# A nanobody against a bacterial cytoplasmic protein

The starting design is a 116-residue nanobody that rests all three CDRs and part of its framework on the loops and helices of a bacterial cytoplasmic protein, or possibly one domain of it.

Target sequence: MQQDARAAHRFSAHNRKYLQNDALCGCFHCLAIFSPGEITEWVDQGDTALCPYCGIDSVIGEGSGFPIARSFLKRMRQEWF

Starting design: QVQLQESGGGLVQPGGSLRLSCAASGDVSNIRRLGWYRQSPGKQRELVATIYSSGTTFHVYSVKGRFTISRENAKNAWYLQMNSLKPEDTGVYYCHARLWDGGPSWGQGTQVTVSS

A model of the two together, with the target as the first chain:
């Protein structure tokens, strides 16, 4: 569980290519769960998503293989914030 | 390990200004993102602002237009310029570093008091 939250972090950077194919993503800072189509701001030369609700580069998509659920996102928040 | 040290807090009247500084030391290459958080009396710690390598910034609605986050790469230093301060801005301001590896780093905090 905690090792999974550590392993998931890399999927929040340079994630444009993965998010393009995902139906669902979530923010492990504000815990919002939303469609990647809601993302309007990118950093790292357009390659890393910012959460449309809190503005932090803390978005992971279902293509990461990790559960996009509030409980998992909350564990990630505890690990990284 | 990354260590963060805030400075620049103090007592100021409504409408006044303060500039907070955050100096980073240690394994600074492990810093993924740095931001400013604050904790008002009786409330939970909340995001204030963050800055990205491109110079893109984010400020929460309650401080937008009044506060400005910036950084000085050569000094491993980040700043929060706070203008038009209000009593509701009173709280302890923390520098926060999200790391690539390991748990986050927090400064000890600097008190900002806005009062007549």
């Amino acid at each position: 569980m905690q090792q999974d939250a550590r392993a998931a972090h890399r999927f929040s950077a340079h994630n444009r290519k993965y998010l393009q194919n995902d139906a669902l993503c979530g923010c492990f800072h504000c815990l919002a769960i939303f469609s990647p189509g809601e993302i309007t701001e990118w950093v790292d030369q357009g390659d890393t998503a910012l959460c449309p609700y809190c503005g932090i580069d803390s978005v992971i998509g279902e293509g990461s293989g990790f559960p996009i659920a509030r409980s998992f996102l909350k564990r990630m928040r505890q690990e990284w914030f | 390990q990354v260590q963060l040290q805030e400075s620049g807090g103090g007592l100021v009247q409504p409408g006044g200004s303060l500039r907070l500084s955050c100096a980073a030391s240690g394994d600074v290459s492990n810093i993924r993102r740095l931001g400013w958080y604050r904790q008002s009396p009786g409330k939970q710690r909340e995001l204030v602002a963050t800055i990205y390598s491109s110079g893109t910034t984010f400020h929460v609605y309650s401080v937008k237009g009044r506060f400005t986050i910036s950084r000085e790469n050569a000094k491993n230093a980040w700043y929060l310029q706070m203008n038009s301060l209000k009593p509701e801005d009173t709280g302890v301001y923390y520098c926060h570093a999200r790391l690539w590896d390991g748990g986050p780093s927090w400064g000890q905090g600097t008190q900002v008091t806005v009062s007549s």

Numbering is sequential along each chain and follows no antibody scheme. Binder R32, R33 and R98 all form salt bridges with target D57. Binder L47, T50, Y52 and F58 cover a patch that includes target V43, L50 and C54 to I56, while CDR3 lies against target W80 and F81. All structures and binding outcomes here come from computational assessment of predicted interfaces, not from measurement. Each trial alters the incumbent, the best design so far.

## Trial 1: R33S+F58M

Binder R33, in CDR1, forms salt bridges with target D44 and D57, and F58, in CDR2, rests on target C54 and G55. With both replaced, predicted affinity is higher, and the pair is carried forward. S33 only grazes target D57, and M58 lightly brushes target C54, G55 and I56. These sparser contacts do not explain the gain, and this trial cannot assign it to either substitution.

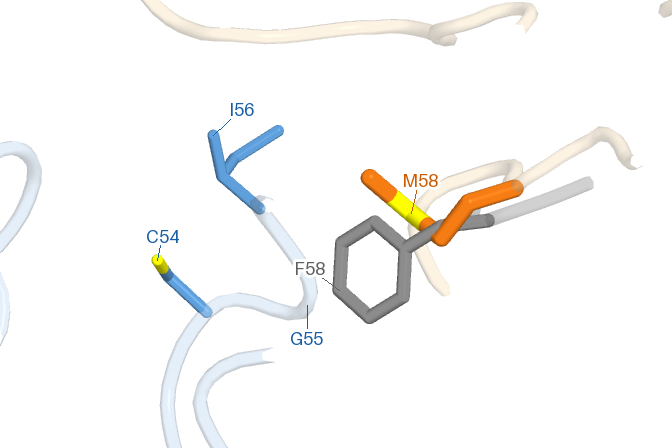
F58M beside target C54, G55 and I56, with the old side chain gray, the new one orange and target residues blue. The close-ups each come from a single predicted structure, whose polar contacts are dashed; only those that persist from model to model count as bonds in the text.

## Trial 2: R32Y

In CDR1, R32 pairs with target D57, lies against S12 and A13, and hydrogen-bonds to H9, S12 and the backbones of S12 and D57. Tyrosine is predicted to be very harmful and is not kept. The complex can no longer be modelled reliably, probably because tyrosine lacks arginine's charge and multiple hydrogen-bond donors.

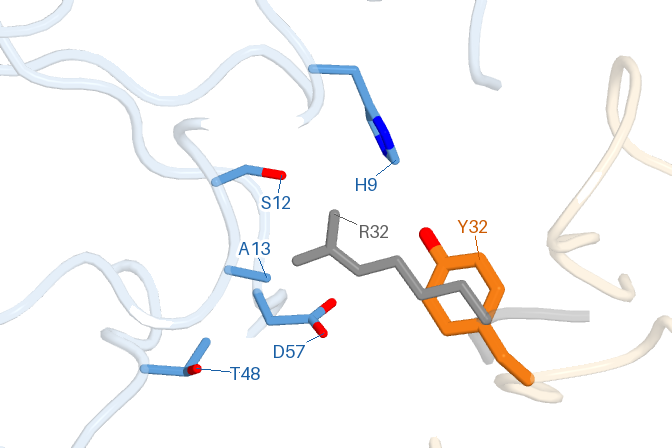
R32Y with target H9, S12, A13 and D57.

## Trial 3: N30S

N30, also in CDR1, makes no consistent contact with the target. The serine variant outperforms the incumbent in silico and replaces it. S30 has no consistent contact either. Elsewhere, binder Y37 gains packing against target H29, and binder R32 loses packing against target S12. An indirect effect on loop shape is possible, but the contacts give no clear reason.

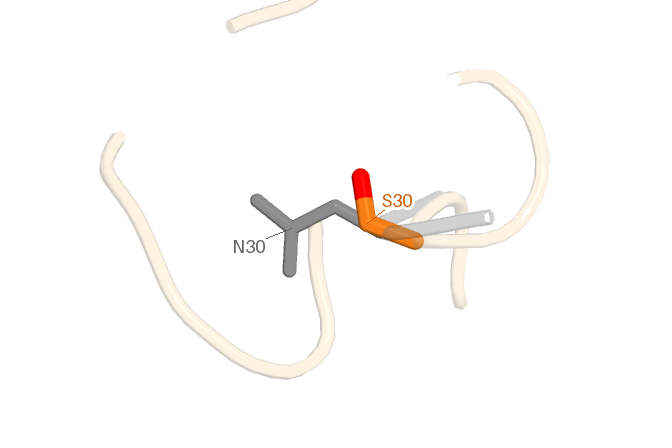
N30S, with the old binder laid onto the new pose and no target residue near enough to draw.

## Trial 4: R32G

Glycine removes the side chain that links CDR1 to target S12, A13 and D57. Predicted affinity is far lower, so R32 stays. No dependable binding arrangement emerges. Since glycine adds no bulk, crowding alone cannot account for this position's sensitivity, and arginine's own interactions seem to be needed.

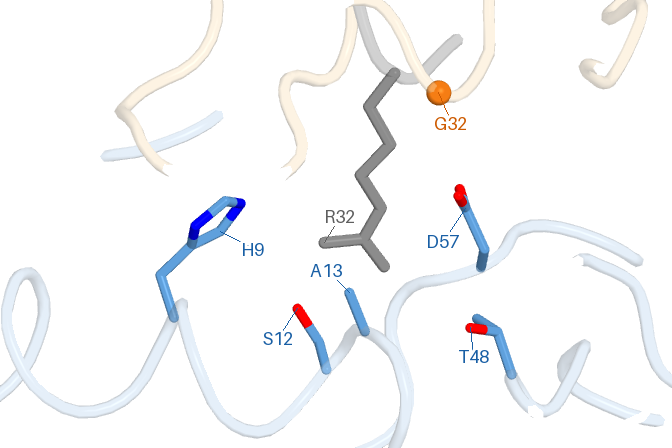
R32G with target H9, S12, A13 and D57.

## Trial 5: R98Y

In CDR3, R98 forms a salt bridge with target D57, hydrogen-bonds to its backbone and to target H9, and leans on target F81. The substitution is predicted to be harmless but brings no gain, so the incumbent stands. Y98 keeps both hydrogen bonds and spreads over target H9, F28, D57, W80 and F81. Broader aromatic contact may offset the missing salt bridge.

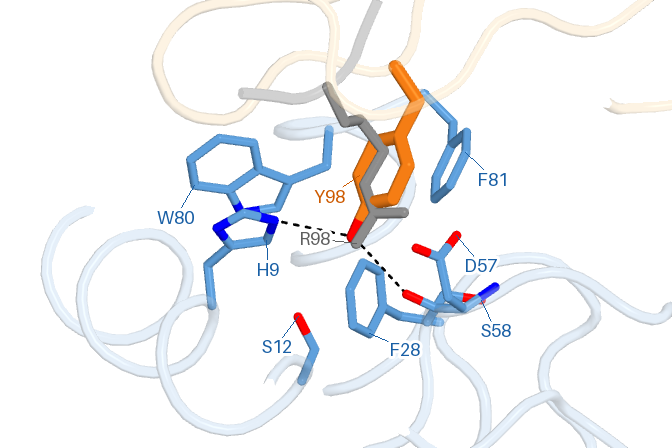
R98Y among target H9, F28, D57, W80 and F81.

## Trial 6: Y52L+G103K

Y52, in CDR2, touches target V43, L50 and D57 and hydrogen-bonds to the backbones of G55 and D57. G103, in CDR3, just reaches target W80. Predicted affinity is about unchanged, and neither substitution is kept. L52 retains packing against target L50 and D57 without the hydrogen bonds, while K103 grazes target R6. Those bonds appear dispensable, though new ones from binder R32 and W100 to target H9 may compensate.

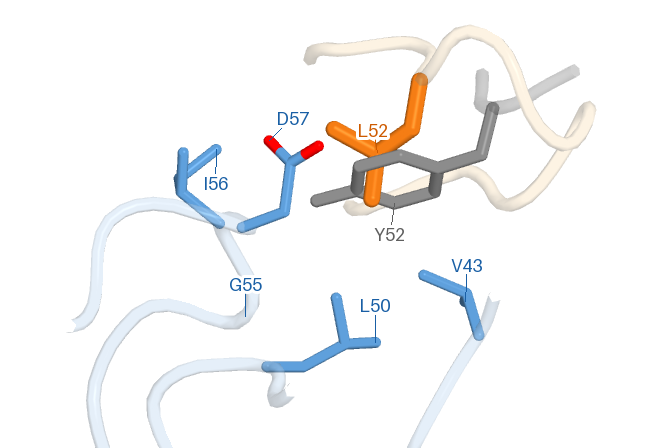
Y52L beside target V43, L50, G55 and D57.

## Trial 7: R32Y

Tyrosine is now tried with S30 in place, where binder R32 still engages target S12, A13 and D57. The variant underperforms the incumbent in silico by a wide margin and is dropped. Again its placement on the target is uncertain, suggesting that the nearby serine does nothing to relax the need for arginine.

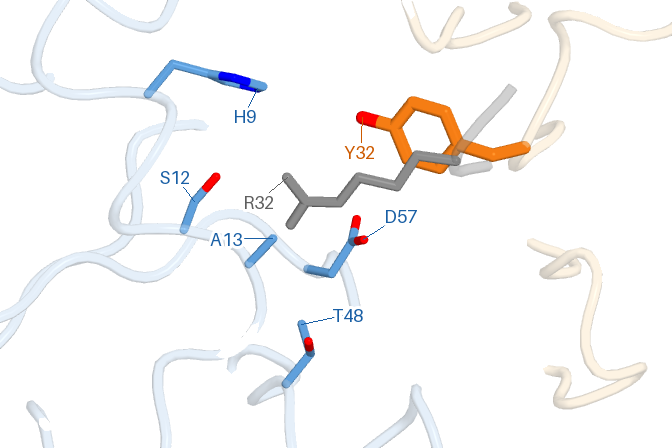
R32Y near target H9, S12, T48 and D57.

## Trial 8: M58Q

Binder M58 lies against target G55. Glutamine, similar in length but polar, is predicted to be harmless, and with no clear advantage it is not adopted. Q58 gives up that packing and hydrogen-bonds to target E41, plausibly trading one modest interaction for another.

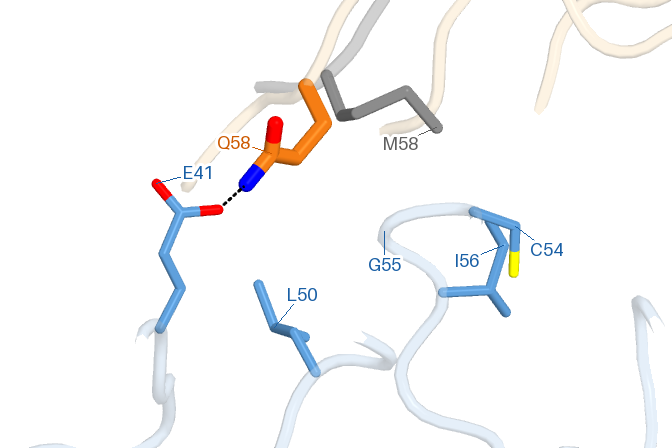
M58Q with target E41, C54, G55 and I56.

## Trial 9: R32W+H96Y

Binder R32 bridges target S12 and D57, while H96, in CDR3, rests on target F81 and hydrogen-bonds to the backbone of target W80. Together the substitutions are predicted to be very harmful, and both are discarded. No reliable complex is obtained. Losing R32 could suffice, given the earlier trials, so the effect of Y96 remains unknown.

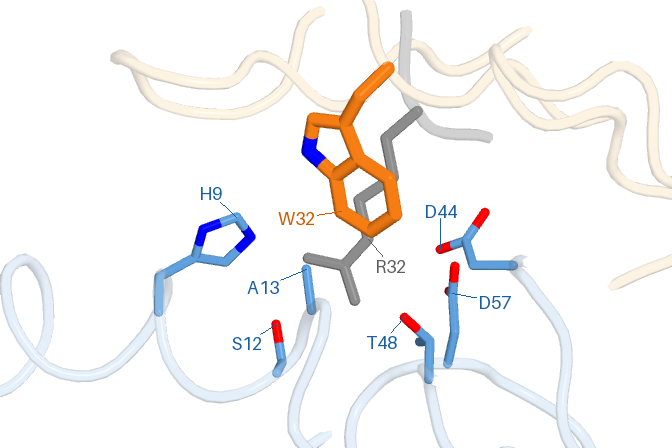
R32W with target H9, S12, A13 and D57.

## Trial 10: P104V

P104, in CDR3, sits against target W80. Predicted affinity is lower with valine, so proline remains. V104 still touches that tryptophan, but binder R98 loses its packing against target D57. Proline restricts the backbone and may hold CDR3 in a useful shape, something a similarly sized hydrophobic side chain would not do.

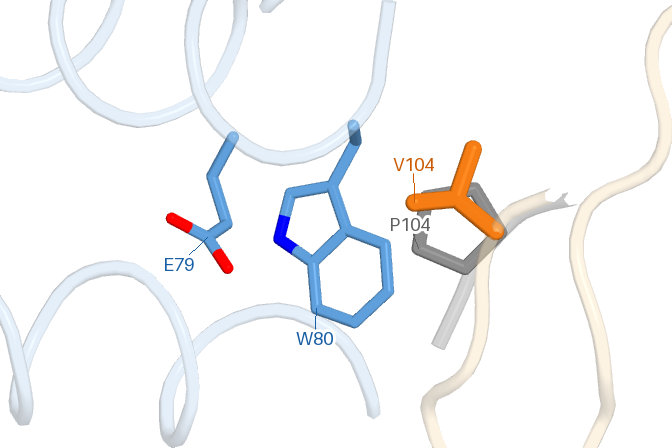
P104V beside target E79 and W80.

## Trial 11: T50V+R98K

T50, in CDR2, contacts target I56, and binder R98 engages target H9, D57 and F81. This variant greatly underperforms in silico and is set aside. Its docking is too uncertain to yield contacts. Lysine keeps the charge but lacks the flat group that arginine and tyrosine both offer, which may matter here. The loss of the T50 hydroxyl could also be responsible.

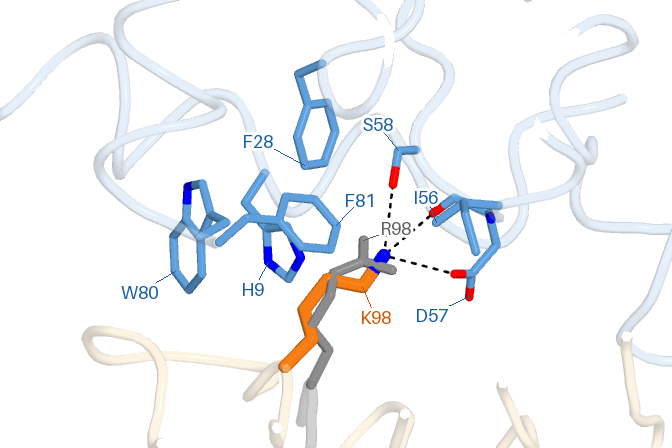
R98K among target H9, F28, D57 and F81.

## Trial 12: H96V

Binder H96, which contacts target F81 and the backbone of W80, is now changed alone. Predicted affinity is far lower, and histidine is retained. V96 makes no sustained target contact, and other interactions shift, with binder R98 losing its hydrogen bond to target H9. Valine is probably too short to reach the target's C-terminal residues, and its side chain cannot hydrogen-bond.

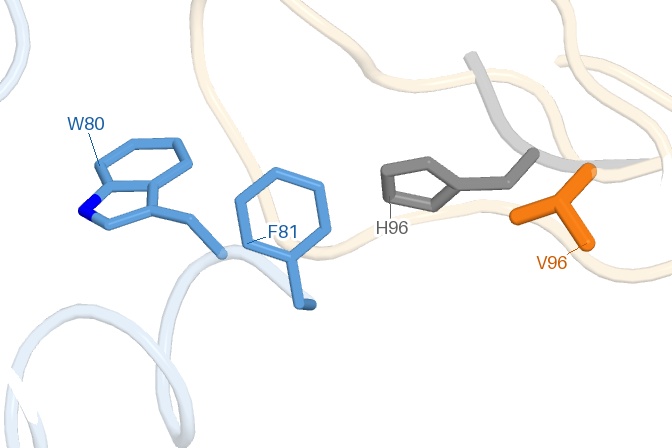
H96V beside target W80 and F81.

## Trial 13: Y52K+H96I

Binder Y52 covers target V43, L50 and D57, and binder H96 meets target W80 and F81. The pair is predicted to be very harmful, leaving the incumbent in place. Modelling finds no trustworthy orientation. Isoleucine may share valine's shortcomings at position 96, and lysine brings a charge to a partly hydrophobic patch, but their effects cannot be separated.

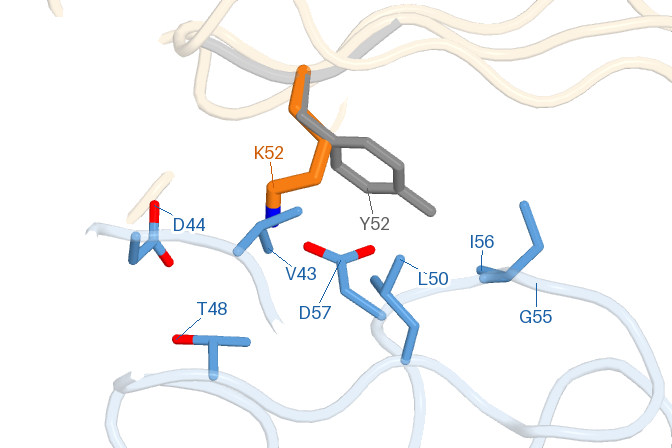
Y52K near target V43, L50 and D57, with the variant laid onto the earlier design's pose.

## Trial 14: M58F

Binder M58, resting on target G55, reverts to the starting phenylalanine. This is predicted to be helpful, and the variant becomes the incumbent. F58 covers both target C54 and G55, although binder H96 loses its hydrogen bond to target W80. A flat ring probably fits this loop better than flexible methionine or glutamine. The result also suggests that R33S supplied the gain in trial 1.

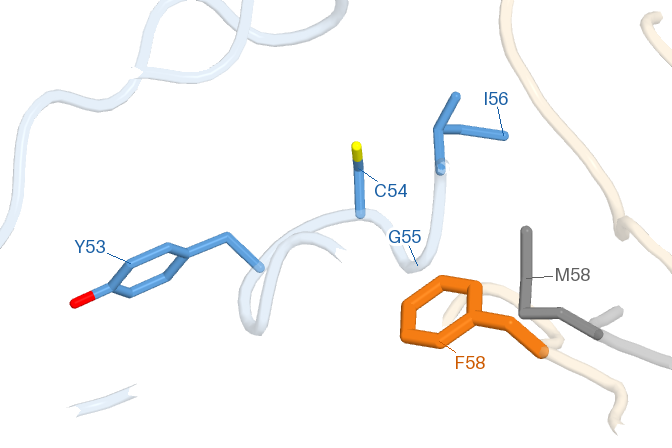
M58F against target Y53, C54, G55 and I56.

## Trial 15: T56D

T56, in CDR2, touches target V43. With aspartate, predicted affinity is higher, and the substitution is carried forward. D56 keeps that contact and forms no salt bridge. Binder R32 and the W100 backbone gain hydrogen bonds to target H9, while binder Y52 loses one to target D57 and binder Y37 loses packing against target H29. The local contact does not explain the benefit, which may be indirect.

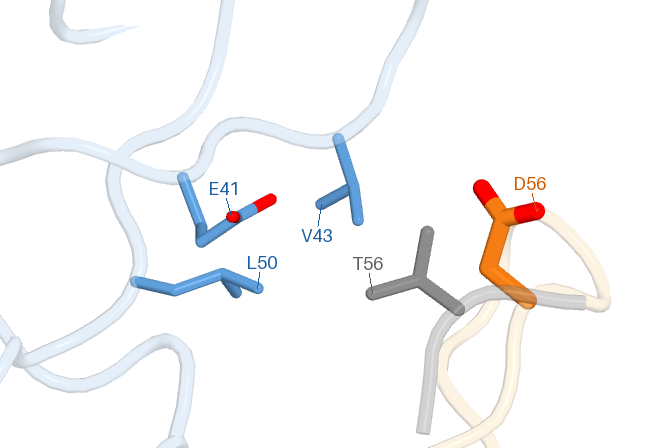
T56D with target E41, V43 and L50.

## Trial 16: S53E+R98L

S53, in CDR2, skims target D44. Binder R98 now bonds to target H9, S12 and D57 and lies against F28 and F81. The variant underperforms heavily in silico and is rejected. E53 puts a negative charge near target D44, and L98 touches target W80 and F81 but makes none of arginine's polar contacts. Repulsion, lost hydrogen bonds or both could be the cause.

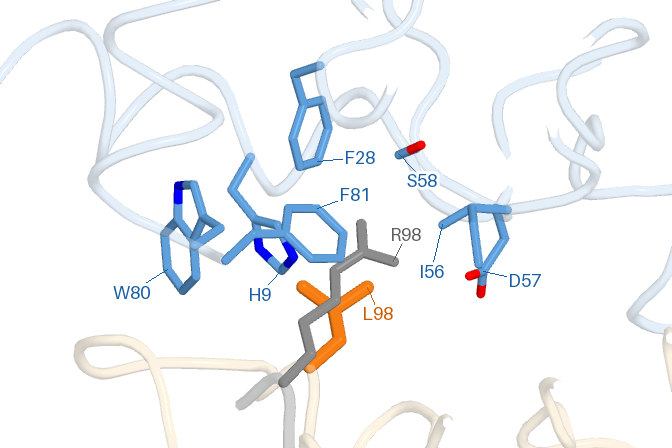
R98L among target H9, F28, D57, W80 and F81.

## Trial 17: R32E+Y52W

Binder R32 holds target H9, S12, A13 and D57, while binder Y52 contacts target V43, L50, G55 and D57. Predicted affinity is far lower, and the incumbent stands. No reliable interface is available to inspect. Glutamate would probably repel target D57, and any cost of the bulkier W52 cannot be isolated.

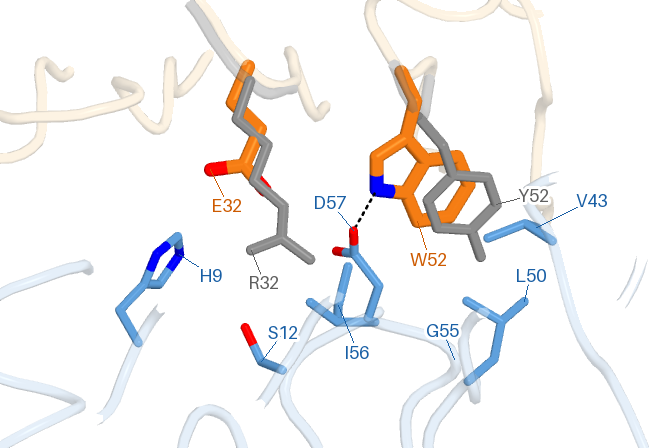
R32E+Y52W with target H9, S12, V43, L50 and D57.

## The best design

The incumbent from trial 15 is the best overall. It carries N30S+R33S+T56D, with F58 restored. Its interface is confidently modelled, and its predicted affinity is far higher than that of the starting design.

Final sequence: QVQLQESGGGLVQPGGSLRLSCAASGDVSSIRSLGWYRQSPGKQRELVATIYSSGDTFHVYSVKGRFTISRENAKNAWYLQMNSLKPEDTGVYYCHARLWDGGPSWGQGTQVTVSS

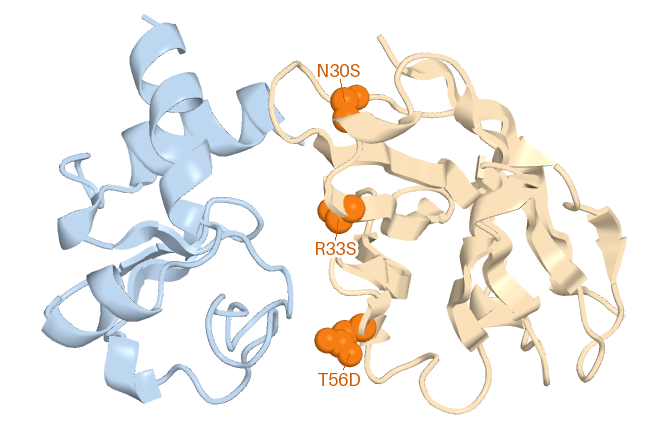
The whole final complex, with the target pale blue, the binder pale orange and the side chains of N30S+R33S+T56D as orange spheres.

## What this target wants from a binder

The predictions favor arginine at binder position 32, linking target H9 and S12 to D57. Every variant lacking it fares far worse in silico. Against target W80 and F81, they favor histidine at binder position 96 and proline at 104. Position 98 appears to need a flat, hydrogen-bonding group that reaches target H9 and D57, supplied about equally by arginine or tyrosine.

In CDR2, the predictions prefer phenylalanine at 58 over target C54 and G55, and aspartate at 56. Position 52 seems to need packing against target L50, from tyrosine or perhaps leucine. Serine is favored at binder position 30 and probably at 33, for reasons the contacts leave open.

The clearest things to avoid are replacing R32 and putting valine at 96 or 104. Glutamate at binder position 53, lysine at 52, and lysine or leucine at 98 are also suspect, though each appears only alongside another substitution.